# Nanobody substitutions at the surface of a transmembrane protein

Target, listed as "Transmembrane protein" (possibly a single domain of it): MPDTSCNPLDILDFWWTAGPQSWFKRDPHFDAIIRDRFSGCMEAALSGRLDAWADTPHGALALLLLLDQFPRNVFRDDARAFAGDARAQAIAAKAVDAGFDRAFPKDGRTFFYLPFEHAEDMAQQERAVDLFRRLGDQTYYHYALVHMDVIRRFGRFPHRNAVLGRASTAAEKAYLDDGGFGA

Starting nanobody, numbered sequentially along the chain: QVQLVESGGGLVQAGGSLTLSCVASGRTRSLFATGWFRQAPGKEREFVAAIFRLTGLTNYADSVKGRFTISRDDAKNTVYLQMNSLKPEETAVYYCAAAKGGYLLDGPDWYDYWGQGTQVTVSS

The predicted pose of the binder on its target:
Amino acid sequence: MPDTSCNPLDILDFWWTAGPQSWFKRDPHFDAIIRDRFSGCMEAALSGRLDAWADTPHGALALLLLLDQFPRNVFRDDARAFAGDARAQAIAAKAVDAGFDRAFPKDGRTFFYLPFEHAEDMAQQERAVDLFRRLGDQTYYHYALVHMDVIRRFGRFPHRNAVLGRASTAAEKAYLDDGGFGA
Amino acid sequence: QVQLVESGGGLVQAGGSLTLSCVASGRTRSLFATGWFRQAPGKEREFVAAIFRLTGLTNYADSVKGRFTISRDDAKNTVYLQMNSLKPEETAVYYCAAAKGGYLLDGPDWYDYWGQGTQVTVSS
Repeated sequence: MPDTSCNPLDILDFWWTAGPQSWFKRDPHFDAIIRDRFSGCMEAALSGRLDAWADTPHGALALLLLLDQFPRNVFRDDARAFAGDARAQAIAAKAVDAGFDRAFPKDGRTFFYLPFEHAEDMAQQERAVDLFRRLGDQTYYHYALVHMDVIRRFGRFPHRNAVLGRASTAAEKAYLDDGGFGA
Repeated sequence: QVQLVESGGGLVQAGGSLTLSCVASGRTRSLFATGWFRQAPGKEREFVAAIFRLTGLTNYADSVKGRFTISRDDAKNTVYLQMNSLKPEETAVYYCAAAKGGYLLDGPDWYDYWGQGTQVTVSS
């Protein structure tokens, strides 16, 4: 079980001290820090033991990082990167409906919306595109449009197929071979 | 990998126009975005414009909005920068850069590939 050292403010302080220049790079050193410091918290989040954190804006944001972002840093090229996605989607939906994202500046709001963008589901993709359009950042909006187009075409992300043990269709393979998203 | 070659630089009078080209070769299907930066003598390299390969969305530095247009020709693997109403302070070496991904594409750190640069000189 996680102890009292697992708390939302430590996660948020770590993430915002690292900053945007670190968040989306493949960086083995940064990934190792996350693994060494937060693997216990991440496991607790994945098992639902931290769900009460979702009752406050800062707790929800920290929980979404543990479920949606940290697994992607720790489990590169591994199906476990996606293990938190369903829980993150549910928590993000509730948090956004409650207006928790509005407690933060733009770069904090992003992490409430990314779980929708990561969903292999068209309705959640449409929600992500609308939220990122309103956010007003052209790069995040571009990524949202790209993700939604992939789900519109294929119903899933072909770049995940190998890691998830899913056979690619001919159309999906052609898309990846032509330099499609995630290729 | 990817190689970028700029062309179209030169001398132009203030108020004039110039078109820069950036031809990409190699594994260009892996590119996410292509952009232009510029560097005046003694100054830091600054963002000018970028275009996203898959959506065609564009981003511009505030100082060039409405005067510069970034565009692309996918058949030629070429990105263009149309520069209108040029000012003397826009004299600089202009660099083409390309990124395989990233979120801070108005800064140079996310760009993986760089051209050699082309000189643009705007006379009074």

All structures and effects reported here came from computational prediction, and none was measured.

## CDR2 and the neighboring loops

The first variant combined Leu57→Arg in CDR2 with Leu104→Lys in CDR3. The starting nanobody served as the template and had no reliably modelled binding position, so neither leucine had known contacts. The variant lost predicted affinity. Exchanging these hydrophobic side chains for positive charges left the position uncertain.

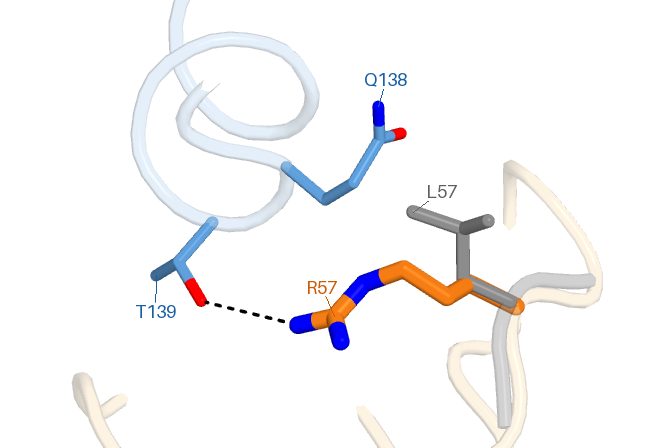
Leu57→Arg near target Gln138 and Thr139, with the old binder overlaid on the new pose (in close-ups, old side chains are gray, new ones orange and target residues blue). Dashes in these pictures mark polar contacts in a single prediction; the text counts only contacts that most of the models share.

Phe52→Tyr added a hydroxyl to a CDR2 ring whose contacts were likewise unknown. It made predicted binding weaker. The complex remained unresolved, so no structural cause could be assigned.

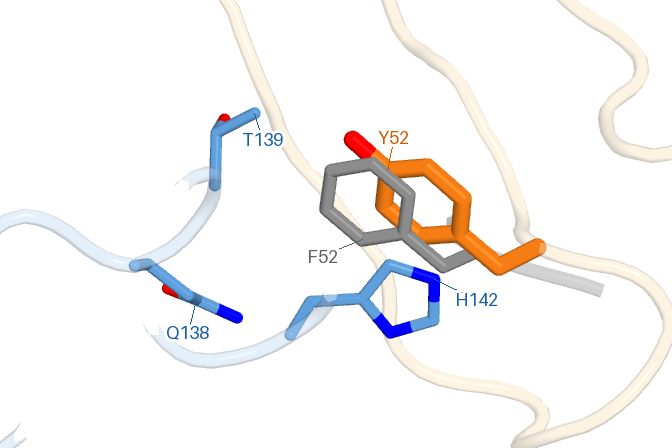
Phe52→Tyr with target Gln138, Thr139 and His142.

Next came Phe52→Leu and Leu54→Met in CDR2, with Asp109→Asn in CDR3, all at sites without established partners. Carrying these, the binder formed a weaker modelled interaction than the template. No dependable pose emerged to separate the loss of the ring from the other changes.

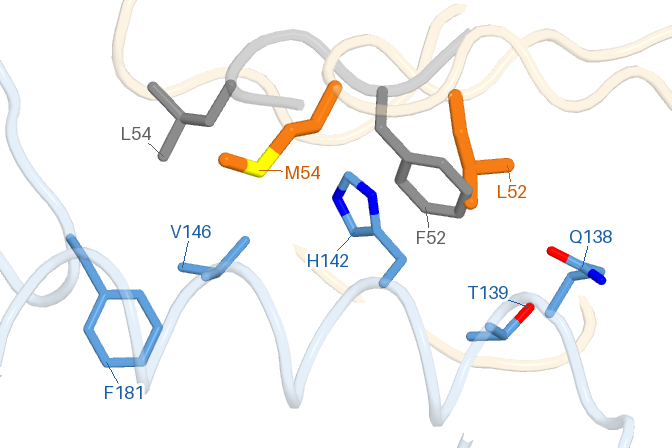
Phe52→Leu and Leu54→Met with target Gln138, Thr139, His142, Val146 and Phe181.

Phe52→Ile was paired with Gly101→Ser, which gave a flexible CDR3 position a small polar side chain. Per the model, the pair probably impaired recognition of the target. Contacts were undefined both before and after.

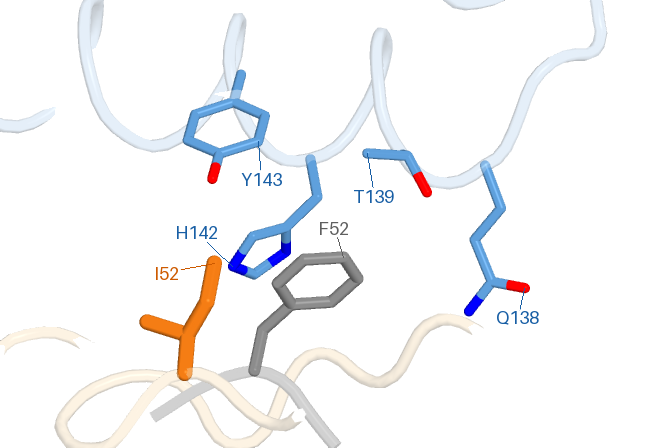
Phe52→Ile with target Gln138, Thr139, His142 and Tyr143.

Arg29→Leu removed a CDR1 charge, and the accompanying Thr55→Ser removed a methyl group in CDR2; neither original residue had an assigned partner. This variant was expected to bind more weakly than the template. Its placement was too uncertain to show why.

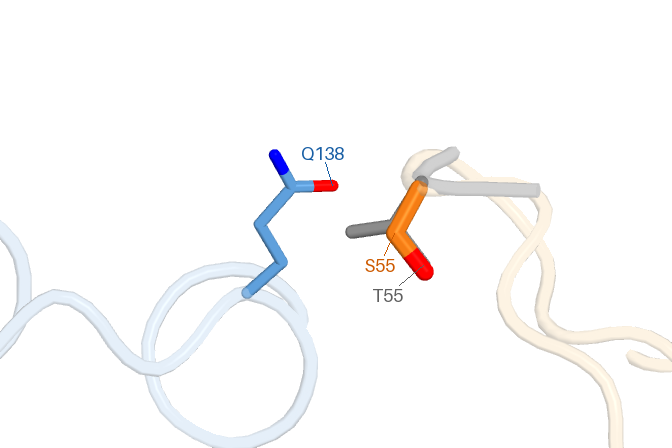
Thr55→Ser near target Gln138, with the old binder overlaid on the new pose.

Phe52→Leu, Arg53→Lys and Leu57→Ile reshaped the still unplaced CDR2 while keeping its charge. Binding dropped, per the model. These fairly conservative substitutions also produced no credible docking position.

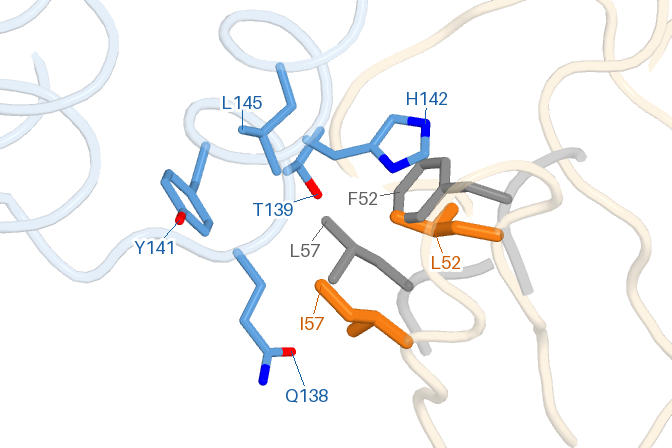
Leu57→Ile and Phe52→Leu with target Gln138, Thr139, Tyr141, His142 and Leu145.

Leu54→Tyr in CDR2 and Leu104→Ile in CDR3 replaced leucines of unknown role. The variant lost affinity in the prediction. Neither new side chain could be placed reliably against the target.

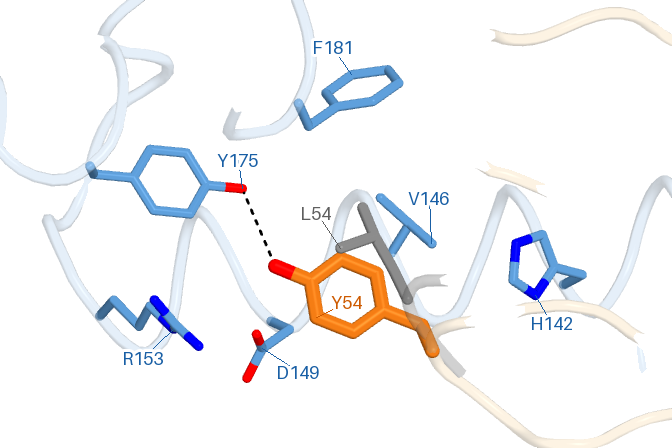
Leu54→Tyr with target His142, Val146, Asp149, Arg153, Tyr175 and Phe181.

Phe52→Ser, Thr55→Val and Asp109→Asn removed a ring, a hydroxyl and a charge, respectively, again from sites with undefined contacts. Together they made computed binding weaker. The pose stayed uncertain, and the starting sequence remained the template.

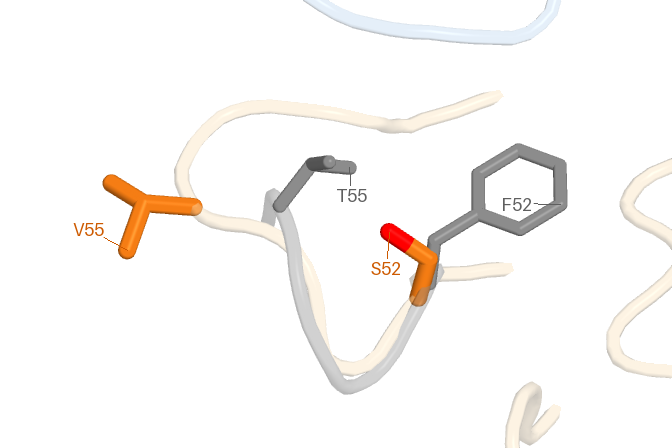
Thr55→Val and Phe52→Ser, with the old binder overlaid on the new pose and no target residue near enough to draw.

## CDR3 positions 102 and 107

Gly102→Asn introduced an amide side chain in CDR3, where the glycine had no identifiable partner. With it, the binder formed a far stronger predicted interaction than the template. A well-defined complex appeared, in which Asn102 hydrogen-bonded to the backbone of target Phe24. An amide suits exposed backbone because it can both donate and accept hydrogen bonds, and this link may have helped anchor the loop. The variant became the template.

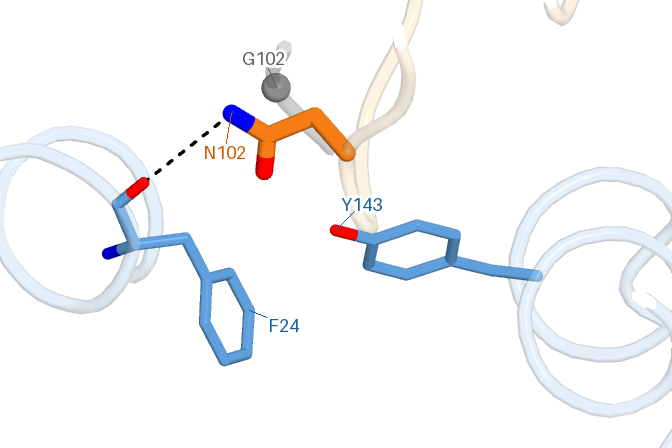
Gly102→Asn with target Phe24 and Tyr143.

Gly107→Tyr put a large ring at a CDR3 position that had no persistent contact with the target. Per the model, it probably impaired recognition severely. The defined pose disappeared. In this background the loop may have needed the flexibility or small size of glycine, although the contacts did not show this.

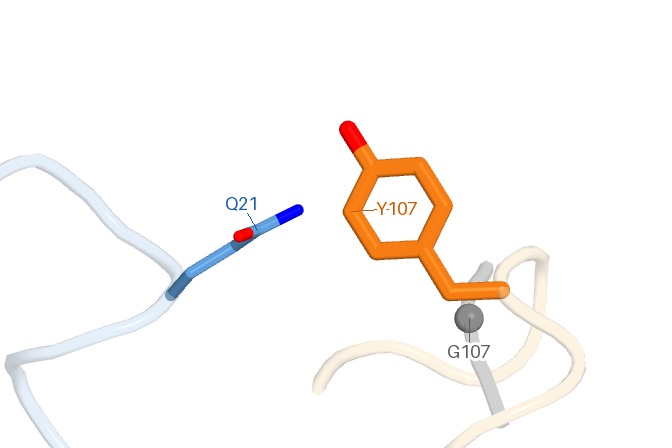
Gly107→Tyr with target Gln21.

## The target helix around His142

Phe52→Trp and Thr55→Ile were introduced together. In the template, binder Phe52 lay against target Gln138, Thr139 and His142, while Thr55 touched His142 and hydrogen-bonded to it. The variant was predicted to bind far more weakly than the template. It had no reliable pose. Isoleucine cannot make a side-chain hydrogen bond, and tryptophan may have been too bulky beside the helix, but the effects were not separable.

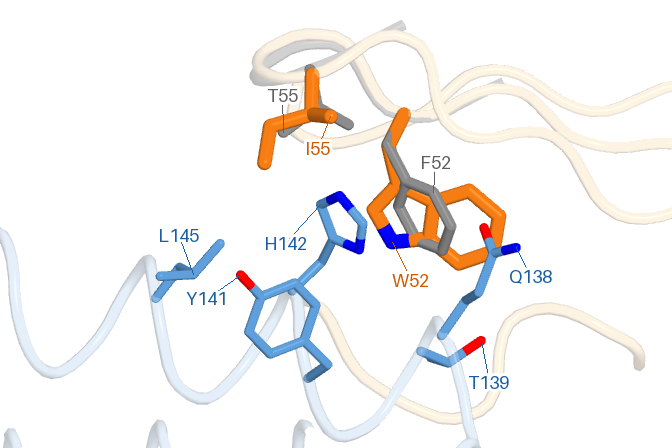
Phe52→Trp and Thr55→Ile overlaid on the template's pose, with target Gln138, Thr139, Tyr141, His142 and Leu145.

Phe32→Asn in CDR1 was combined with Leu57→Gln. Binder Phe32 had rested on target Thr139, His142, Tyr143 and Val146, and Leu57 on His142. Modelled binding dropped sharply. The binder no longer settled in a definite position, possibly because the amides gave up nonpolar contact without gaining compensating bonds. Either substitution could have been responsible.

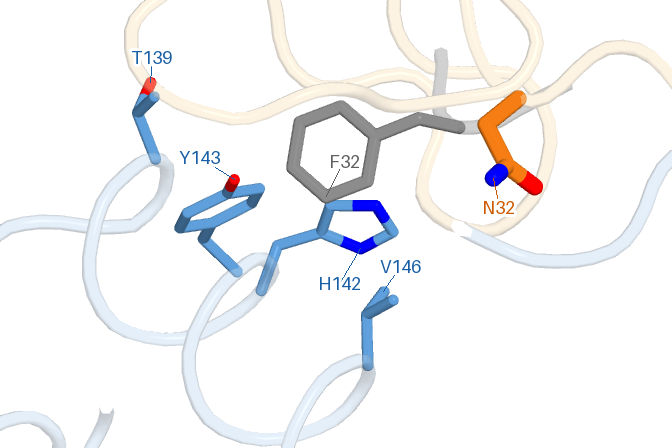
Phe32→Asn with target Thr139, His142, Tyr143 and Val146.

## The surface around target Phe24 and Tyr143

Asn102→Leu replaced the residue that hydrogen-bonded to the backbone of target Phe24. The variant lost a great deal of predicted affinity. Its pose became indeterminate. Leucine is close to asparagine in size but has no polar group, so it probably occupied the space without satisfying the nearby backbone.

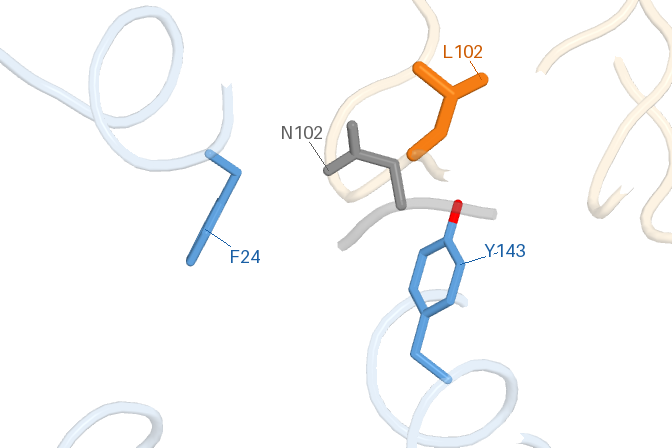
Asn102→Leu with target Phe24 and Tyr143.

Arg29→Ser, Tyr103→Phe and Asp106→Pro were tested together. Binder Arg29 had formed a salt bridge with target Asp178, and Asp106 had only grazed Gln21. Tyr103 had nestled among target Phe24, Leu114, Glu117, Tyr140 and Tyr143, with a hydrogen bond to Glu117. The substitutions made predicted binding much weaker. No trustworthy complex remained. Loss of the salt bridge, loss of the hydroxyl and a CDR3 backbone constrained by proline were all plausible causes.

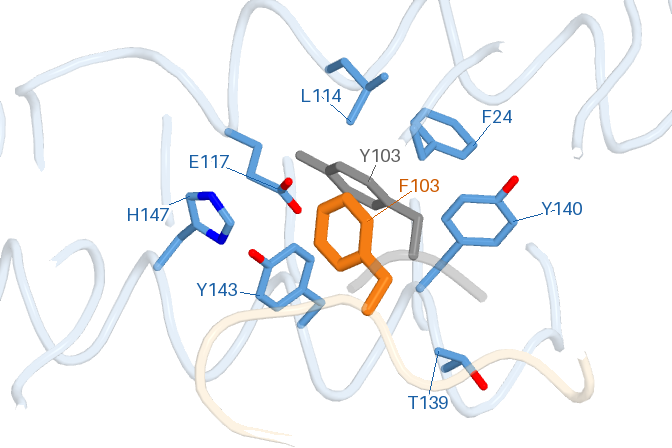
Tyr103→Phe overlaid on the template's pose, with target Phe24, Leu114, Glu117, Tyr140 and Tyr143.

Phe52→Arg and Tyr103→Leu removed the binder's ring beside target Gln138, Thr139 and His142 and its ring in the pocket around Phe24, Tyr140 and Tyr143. The resulting computed interaction was far weaker than the template's. New contacts could not be assigned. Leucine may have filled the aromatic pocket poorly, and flexible, charged arginine may have been a poor stand-in for a flat ring.

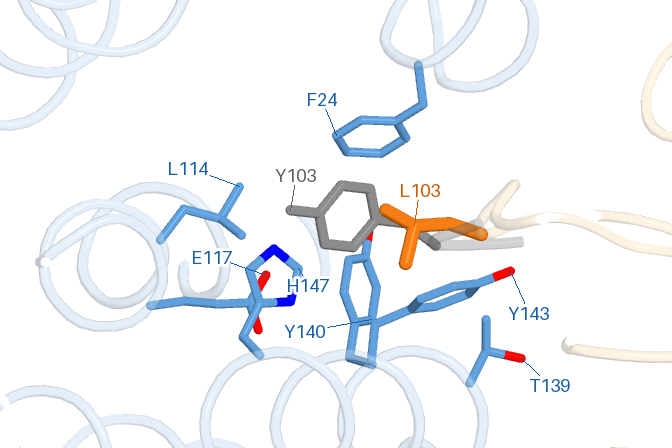
Tyr103→Leu with target Phe24, Leu114, Glu117, Tyr140 and Tyr143.

## CDR1 and CDR3

The next variant carried Phe32→Asp, Asn102→Gly and Gly107→Tyr. Binder Phe32 had covered target Thr139, His142, Tyr143 and Val146, Asn102 had bonded to the Phe24 backbone, and Gly107 had no lasting contact. Per the model, the combination probably enhanced recognition, and it became the template.

Asp32 hydrogen-bonded to target His142 and Tyr143, whose side chains can both donate to a carboxylate. The backbone of the restored Gly102 also bonded to Tyr143, and Tyr107 lay against Gln21. Elsewhere, binder Phe52 exchanged its contact with Gln138 for one with Tyr143, Thr55 reached Leu145 and Leu57 reached Tyr141. Binder Arg27 lost its hydrogen bond to the Asp177 backbone and its contact with Asp178.

The new bonds around Tyr143 may have made Asn102 dispensable, though no single substitution could be credited. Gly107→Tyr had been strongly unfavorable alone, so its effect evidently depended on position 32, position 102 or both.

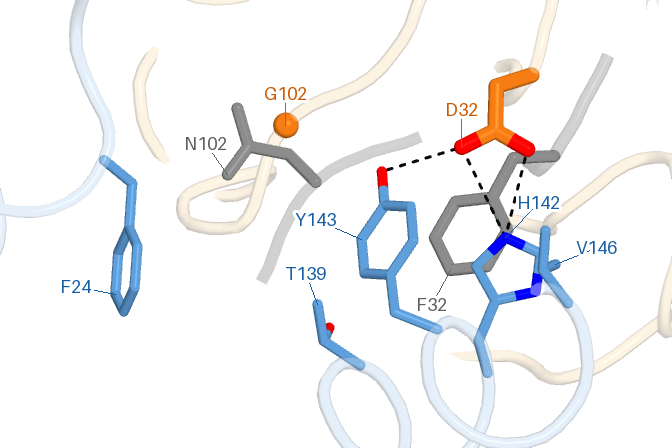
Phe32→Asp and Asn102→Gly with target Phe24, Thr139, His142, Tyr143 and Val146.

Leu31→Ile in CDR1 was paired with Trp110→Glu in CDR3. Binder Leu31 had no stable contact with the target, whereas Trp110 leaned on target Phe24. The variant was expected to bind more strongly than the template, and both substitutions were carried forward. Neither new residue contacted the target consistently, although binder Leu57 now touched Gln138. The contacts did not clearly explain the gain, which may have come from an indirect adjustment of the loops.

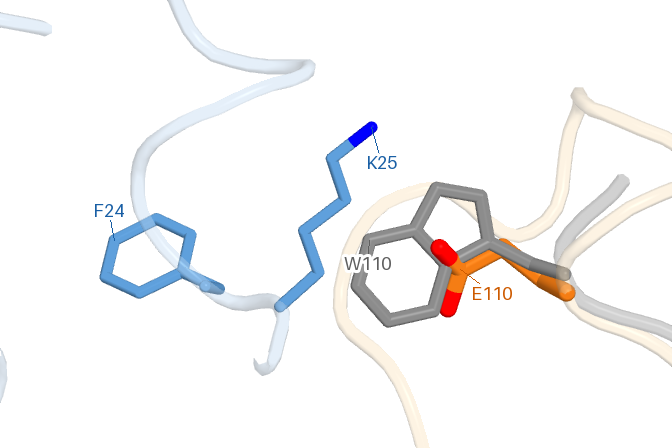
Trp110→Glu with target Phe24 and Lys25.

Arg27→Lys, Tyr103→Phe and Tyr107→Glu were then combined. In the template, binder Arg27 had no regular partner, Tyr103 sat among target Phe24, Thr139, Tyr140 and Tyr143, and Tyr107 rested on Gln21. Binding dropped, per the model. Lys27 likewise had no regular partner and Phe103 kept the same neighbors, but Glu107 only brushed Gln21. Reduced packing at position 107 was the most visible explanation, although the other substitutions may have contributed. The template was retained.

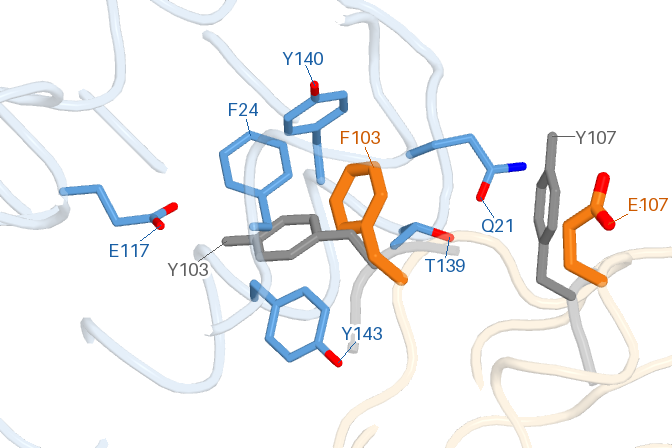
Tyr103→Phe and Tyr107→Glu with target Gln21, Phe24, Glu117, Thr139, Tyr140 and Tyr143.

## The complete interface

The best design overall differed from the start by Leu31→Ile, Phe32→Asp, Gly107→Tyr and Trp110→Glu, with position 102 back at glycine. It had a confidently modelled interface and far stronger predicted binding than the starting nanobody.

Final sequence: QVQLVESGGGLVQAGGSLTLSCVASGRTRSIDATGWFRQAPGKEREFVAAIFRLTGLTNYADSVKGRFTISRDDAKNTVYLQMNSLKPEETAVYYCAAAKGGYLLDYPDEYDYWGQGTQVTVSS

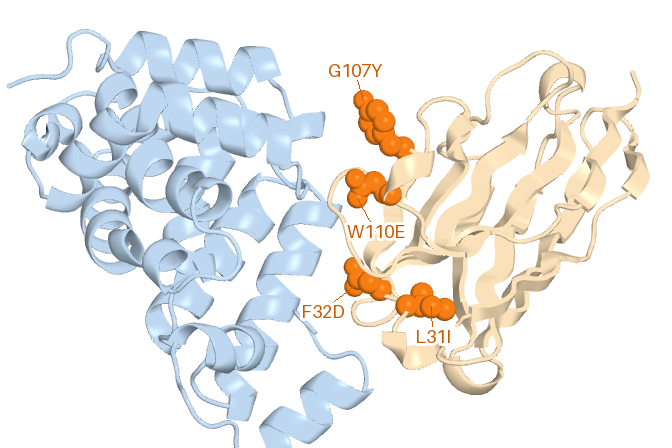
The final complex, with the target pale blue, the binder pale orange and side chains differing from the start as orange spheres.

The predictions favored a binder that combined hydrogen bonds and close packing along the target helix from Gln138 to Leu145. Binder Asp32 supplied an acceptor for His142 and Tyr143, while the small polar side chains of Thr55 and Asn59 bonded to His142 and Thr139, respectively. Phe52 provided a ring against Thr139, His142 and Tyr143, and Leu57 a nonpolar contact with Gln138, Tyr141 and His142. Every variant that changed Phe52 fared worse, although only tyrosine was tested alone.

In CDR3, the models favored an aromatic residue at 103, preferably tyrosine, among target Phe24, Thr139, Tyr140 and Tyr143. Leu104 covered target Pro20 and Gln21, and Tyr107 added contact with Gln21. Position 102 worked as a hydrogen-bonding site, through either an asparagine side chain or, alongside Asp32 and Tyr107, the glycine backbone. In CDR1, positively charged Arg29 paired with target Asp178.

The predictions argued most directly against leucine at 102, tyrosine at 52, and tyrosine at 107 in the Phe32 and Asn102 background. On the weaker evidence of combined substitutions, they also disfavored removing the charge at 29, the hydroxyl at 55 or the ring at 103, and placing polar or charged side chains at 57.